# Side chains at the interface of a minibinder and an OsmC family protein

A lone phenylalanine, on a strand running beside a helix, marked the binding site on the target, an OsmC family protein from Corynebacterium.

Target sequence: MEGHLLAAVAGSAAVEVDVVTSQRAEPKSFDVHVEGDRVNEDGASRQSEVRVGFDLSFPDTPEGNQARKLVDNLIRISHEKDCTVSRTVENPTQVTFRNDSK

Starting minibinder, 92 residues: SRIALHVNLTAPRGLSRAERRRYRFEQLLPHMAALVEEFGDPRDRRRFDRNMDRLERLIDAGRFNDPAAARIFLRLAENTLALSFRVWRAAN

In the starting model, the binder's first strand paired with the target strand carrying that residue, Phe30, while its first and third helices lay against the target's N-terminal helix. All structures and changes in binding described here came from computation, not measurement. Each mutant was made from the best design up to that point, called the parent sequence.

## 1. R20Q

Arg20, in the binder's first helix, lay against target Glu26 and formed a salt bridge with it. Benchmarked against the parent sequence, the R20Q mutant ranked higher for predicted binding, and the mutation was kept. Glutamine still touched Glu26, without the charge pairing. Binder Arg24 gained contact with target Pro27, while binder Arg21 lost its bridge to target Asp18. Thinning this cluster of arginines may have eased repulsion within the helix.

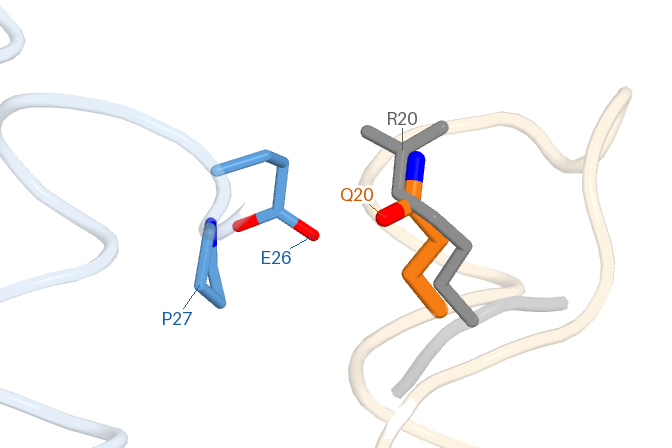
R20Q beside target Glu26 and Pro27, with the old side chain gray, the new one orange and target residues blue. Only one of the repeated predictions is pictured each time, with dashes for its possible hydrogen bonds; the text follows the consensus of the predictions, so the two can differ.

## 2. I3M and L81V

Binder Ile3, in the strand, touched target Glu2 and Leu6, and binder Leu81, in the third helix, touched target Val9 and Ser12. Judged against the parent sequence, the double mutant's modelled hold was looser. Met3 kept its backbone hydrogen bond to target Gly36 but lost Leu6, and Val81 exchanged target Ser12 for Ala8. Either poorer strand packing or valine's low helix propensity could have been responsible.

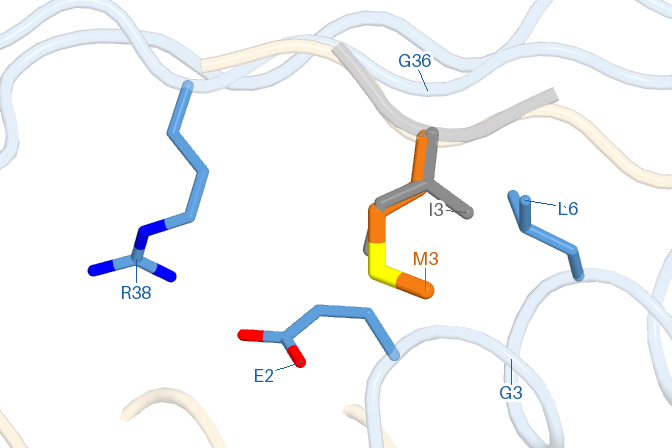
I3M with target Glu2, Leu6 and Gly36.

## 3. S1Y and I3W

On the binder strand, Ser1 made a backbone hydrogen bond with target Arg38, and Ile3 rested on target Glu2 and Leu6. The prediction for mutant versus parent sequence came out far worse. Both aromatic replacements retained those interactions, so the contacts offered little explanation. The bulk may have been hard to accommodate at this end of the strand.

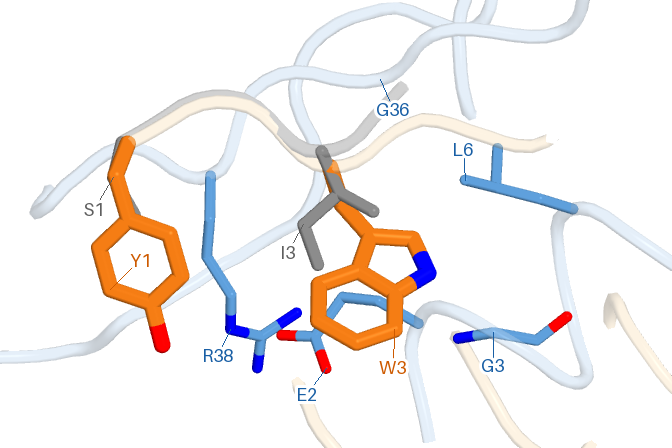
I3W and S1Y near target Glu2, Leu6 and Arg38.

## 4. T10Q and A91E

Thr10, in the loop after the binder strand, touched target Ser29 and hydrogen-bonded to the backbone of Phe30. Ala91, in the third helix, had no steady partner. When both mutations were made, predicted affinity fell steeply. Gln10 bonded to the backbone of target Lys28 instead of Phe30, and Glu91 reached target Met1. The strand pairing may have frayed, although neither mutation was tested alone.

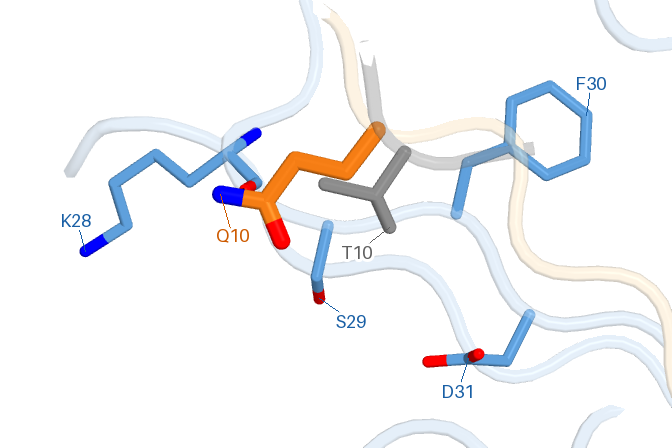
T10Q alongside target Lys28, Ser29 and Phe30.

## 5. V7L and L9F

Val7, in the binder strand, paired through its backbone with target Val32, while Leu9, just beyond, paired with and leaned on target Phe30. Relative to the parent sequence, computed affinity was raised, and both mutations were carried forward. The backbone bonds survived, Leu7 reached target Ala10, and Phe9 added target Ala14. Alanines leave room on a helix surface, and the larger hydrophobic side chains probably filled it.

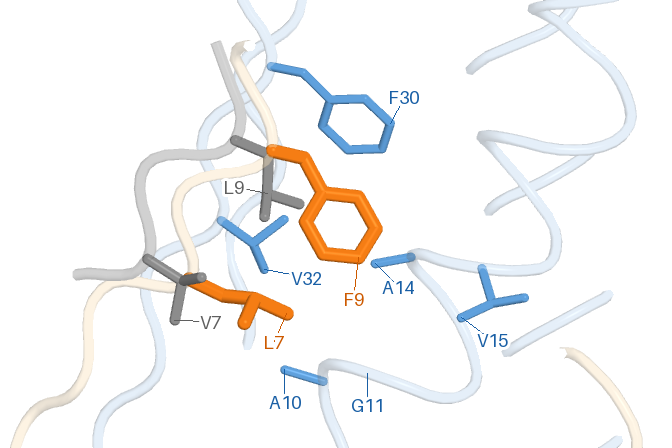
V7L and L9F among target Ala10, Ala14, Phe30 and Val32.

## 6. F85Q and N92Q

Phe85, in the binder's third helix, sat in a patch that included target Val85, Val89 and Val95. The binder's terminal Asn92 touched target Arg46 and Pro92. This mutant ranked below the parent sequence for predicted binding. Gln85 only grazed target Thr93, and Gln92 retained just Arg46. Losing a ring from among the valines was the likelier cost, since a polar amide suits such surroundings poorly, but the two effects were not separated.

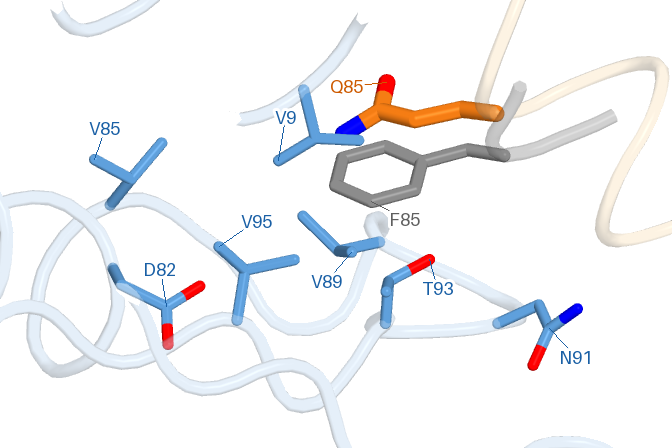
F85Q with target Val85, Val89, Thr93 and Val95.

## 7. L28M and E78S

Leu28, in the binder's first helix, rested on target Gly11, and Glu78, in the third, skimmed target Ser12 and Lys81. The mutant's modelled hold was firmer than that of the parent sequence, and both mutations were retained. Met28 extended to target Ala14, Val15, Asp18 and Phe30, while Ser78 brushed target Glu16. The flexible methionine may have fitted better between helix and strand, and removing an acid near Glu16 may also have helped.

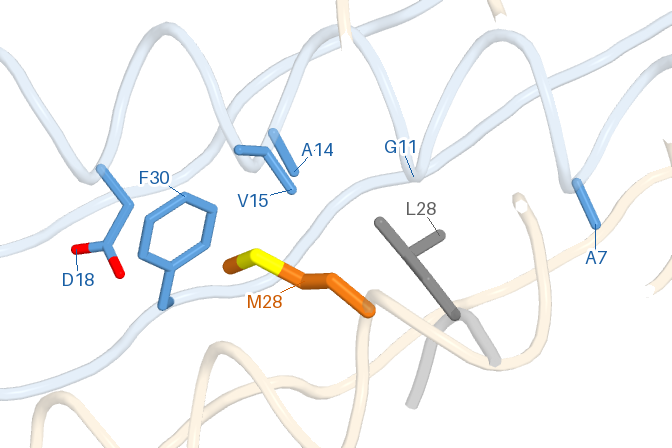
L28M amid target Gly11, Ala14, Val15, Asp18 and Phe30.

## 8. F73K

Phe73, in the binder's third helix, lay against target Val19. Mutant and parent sequence were computed to be roughly equivalent, so the parent stayed. Lys73 also touched Val19, suggesting that its aliphatic stem could stand in for the ring.

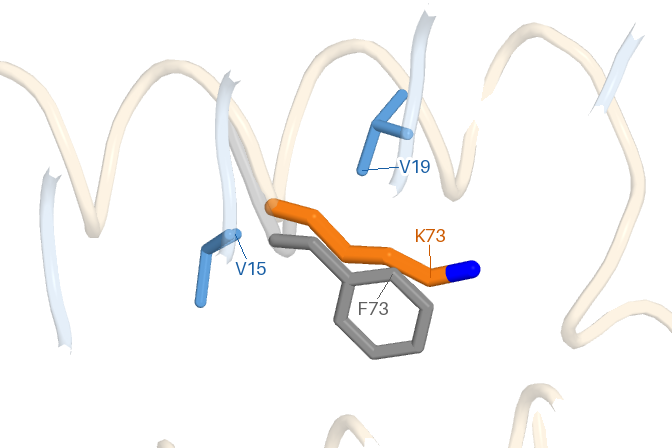
F73K next to target Val15 and Val19.

## 9. F73R and L81D

In the same binder helix, Phe73 contacted target Val19, and Leu81 contacted target Val9 and Ser12. With both replaced, predicted affinity was essentially preserved, and the parent sequence stood. Arg73 made only glancing contact. Asp81 hydrogen-bonded to Ser12 but sat near the like charge of target Glu16. The new bond may have offset that repulsion and the lost packing.

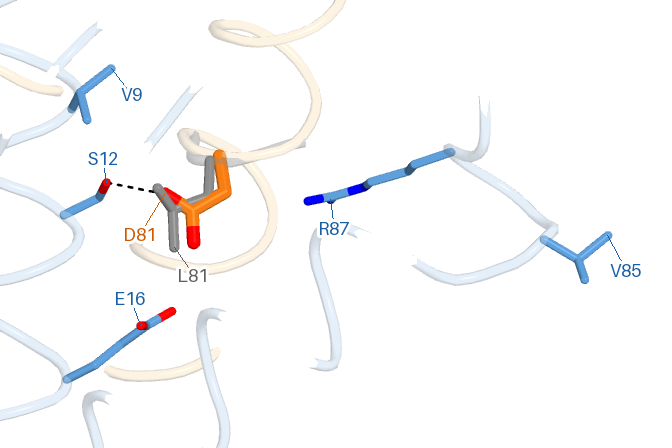
L81D with target Val9, Ser12 and Glu16.

## 10. S1E and L81V

Binder Ser1 paired with the backbone of target Arg38, and binder Leu81 lay on target Val9 and Ser12. Relative to the parent sequence, expected affinity was lowered. Glu1 kept the backbone bond, while Val81 lost Val9. Both mutants carrying L81V had fared worse, whereas the one with aspartate there had not. This hinted at trouble with a β-branched residue in the helix more than a need for leucine, though valine was never tested alone.

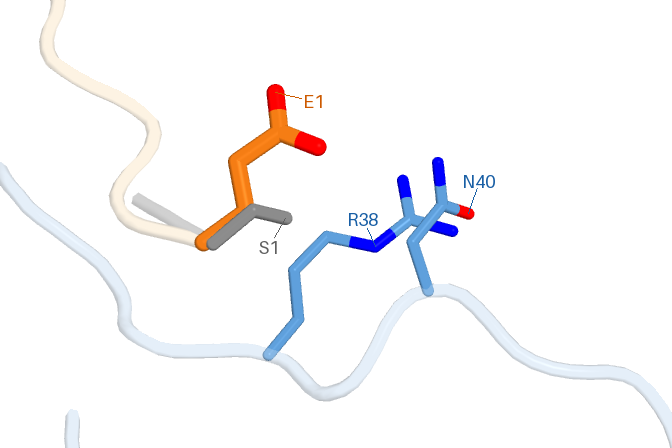
S1E near target Arg38 and Asn40.

## 11. L35A

Leu35, in the binder's first helix, touched target Leu5 and Ala8. Benchmarked against the parent sequence, L35A ranked about equally for predicted binding and was not adopted. Ala35 scarcely reached Ala8, but binder Phe39 picked up target Leu5, perhaps compensating for the shorter side chain.

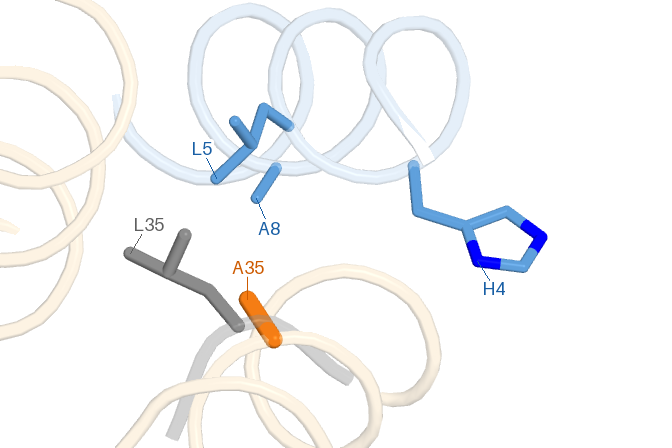
L35A facing target His4, Leu5 and Ala8.

## 12. F9L and H31Y

Binder Phe9 touched target Ala14, Phe30 and Val32, and His31, in the binder's first helix, rested on target Ala7. Judged against the parent sequence, the mutant's predicted hold was looser. Tyr31 kept Ala7, but Leu9 retained only Phe30. Together with the fifth mutant, this suggested that the ring at position 9 was useful, although each comparison included another mutation.

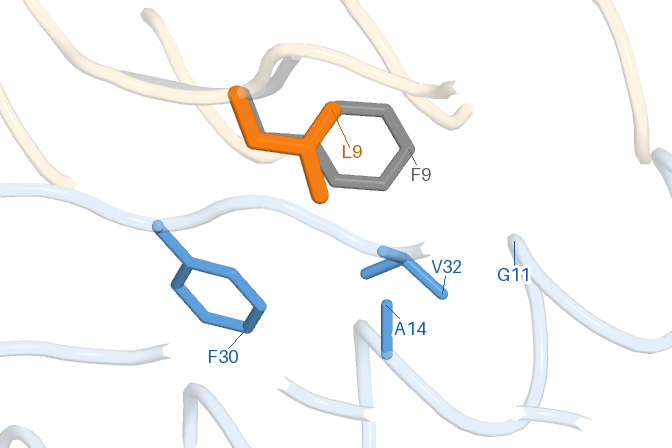
F9L with target Ala14, Phe30 and Val32.

## 13. L35K

Binder Leu35, lying against target Leu5 and Ala8, was changed to lysine. The computed result against the parent sequence was far worse. Lys35 still touched both residues. Since alanine had been tolerated, the likely penalty was a charge held against a nonpolar surface, where it would shed water without gaining a partner.

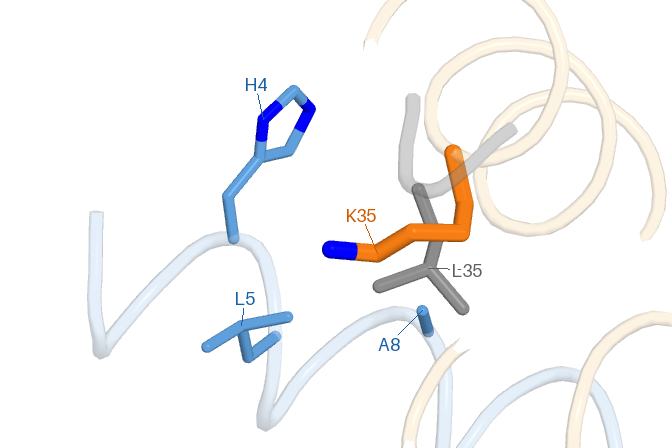
L35K facing target His4, Leu5 and Ala8.

## 14. W88L

Trp88, late in the binder's third helix, spanned target Leu5, Gln47, Val50, Pro92 and Gln94. Where W88L was made, predicted affinity held about level, and the parent sequence was kept. Leu88 gave up Pro92 and Gln94 but kept the others, so a smaller hydrophobic residue apparently covered enough of the patch.

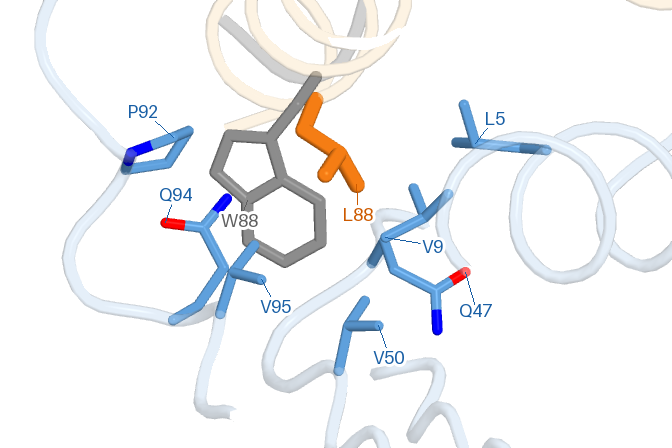
W88L among target Leu5, Gln47, Val50, Pro92 and Gln94.

## 15. R89L

Arg89, in the binder's third helix, donated a hydrogen bond to the backbone of target Glu90. Relative to the parent sequence, computed affinity was neither clearly raised nor lowered, and R89L was set aside. Leu89 had no lasting target contact. The lost bond was probably worth little, as is common where water can replace the donor.

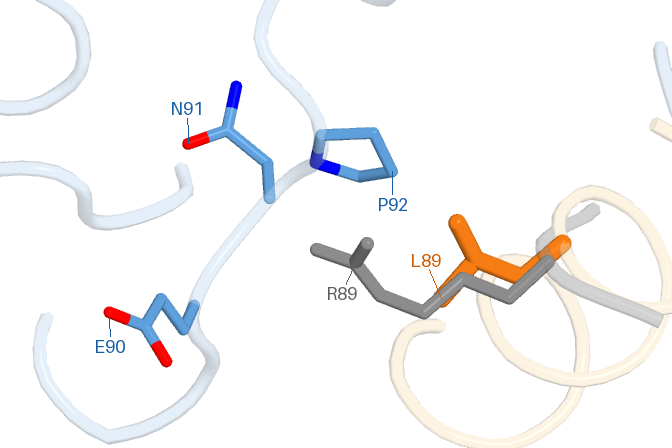
R89L near target Glu90, Asn91 and Pro92.

## 16. R89K

Lysine next replaced binder Arg89, conserving the charge beside its partner, target Glu90. The mutant ranked level with the parent sequence for predicted binding and was not taken forward. Lys89 also found no steady partner, so neither the bond nor the charge seemed important here.

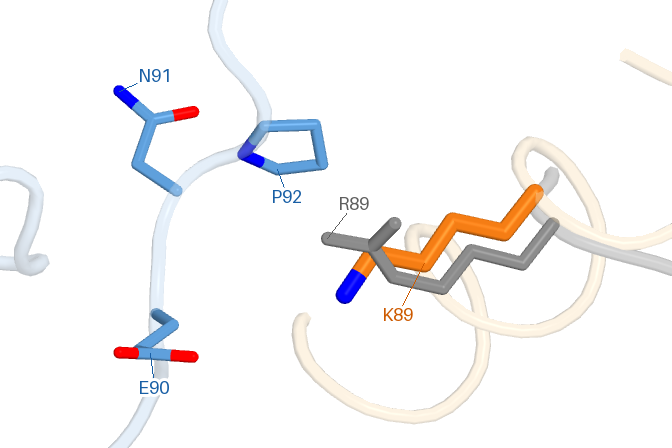
R89K near target Glu90, Asn91 and Pro92.

## 17. L5D and F25V

Leu5, in the binder strand, touched target Ala7 and Val34, and Phe25, in the binder's first helix, touched target Val15. The mutant's modelled grip was looser than that of the parent sequence. Asp5 kept only its backbone bond to Val34, and Val25 left Val15, just brushing target Asp18. Either loss of nonpolar packing could have mattered, as could aspartate's poor suitability for strands.

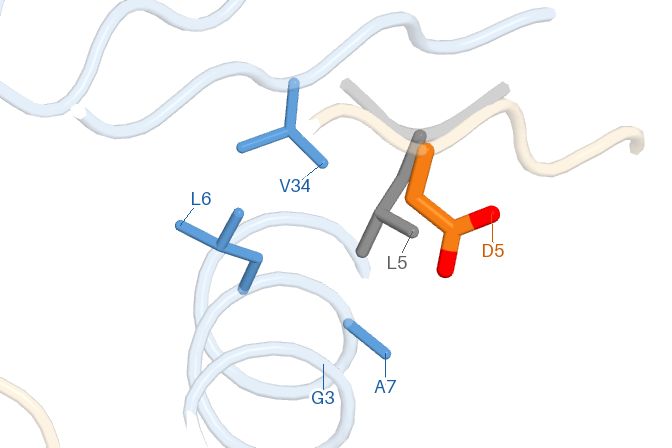
L5D with target Leu6, Ala7 and Val34.

## 18. I3L

Binder Ile3 rested on target Leu6 and paired with the backbone of Gly36. Mutant versus parent sequence was predicted to be about even, so isoleucine remained. Leu3 kept both interactions and added target Glu2. A branched aliphatic residue of the same size seemed sufficient, whereas methionine and tryptophan had appeared only in lower-ranked double mutants.

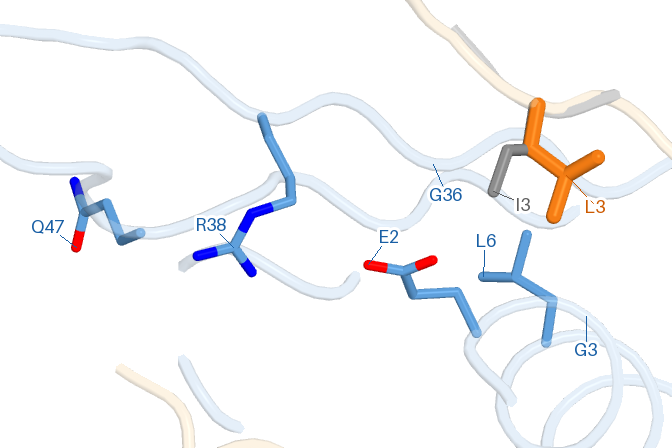
I3L beside target Glu2, Leu6 and Gly36.

## 19. F73A and T80L

In the binder's third helix, Phe73 touched target Val19 and Thr80 touched target Ser12. With both mutations made, expected affinity was roughly preserved, and the parent sequence was unchanged. Ala73 and Leu80 made only faint contact, while binder Leu81 gained target Ala13. As with lysine and arginine, the result suggested that position 73 contributed little.

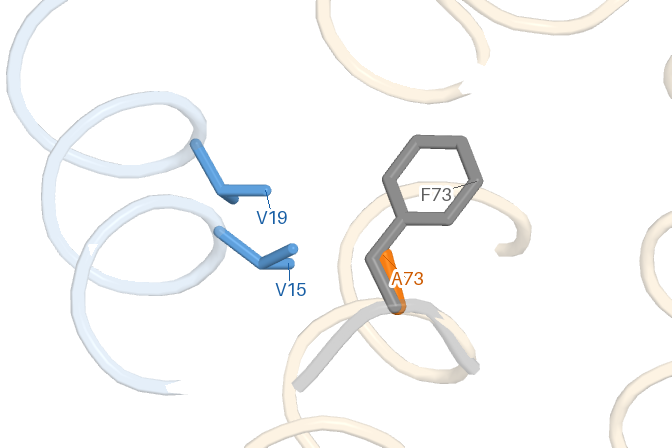
F73A next to target Val15 and Val19.

## The best design and what the predictions favored

The best design was the seventh mutant, carrying R20Q, V7L, L9F, L28M and E78S. It ranked far above the start for predicted binding, and its interface was modelled with confidence.

Final sequence: SRIALHLNFTAPRGLSRAEQRRYRFEQMLPHMAALVEEFGDPRDRRRFDRNMDRLERLIDAGRFNDPAAARIFLRLASNTLALSFRVWRAAN

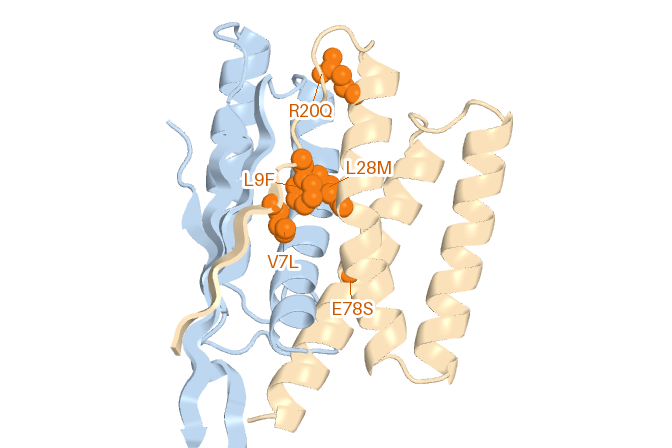
The final complex, with the target pale blue, the binder pale orange and side chains that differ from the start as orange spheres.

The predictions favored a binder strand paired along the target from Phe30 to Arg38, with isoleucine or leucine at binder position 3, leucines at 5 and 7, and threonine at 10 bonding to the target backbone. They favored large hydrophobic residues, binder Phe9 and Met28, around target Ala14 and Phe30, and binder Phe85 against the target's valine patch. Neutral polar residues suited binder positions 20 and 78. Much of this evidence came from paired mutations, so individual credit remained uncertain.

Binder positions 73 and 89 were permissive, and 88 accepted leucine. The predictions argued against bulky aromatics at 1 and 3 together and, more tentatively, against aspartate at 5, valine at 81 and glutamine at 10 or 85. Their clearest single warning concerned position 35, where nonpolar leucine or alanine served but lysine carried a large predicted cost.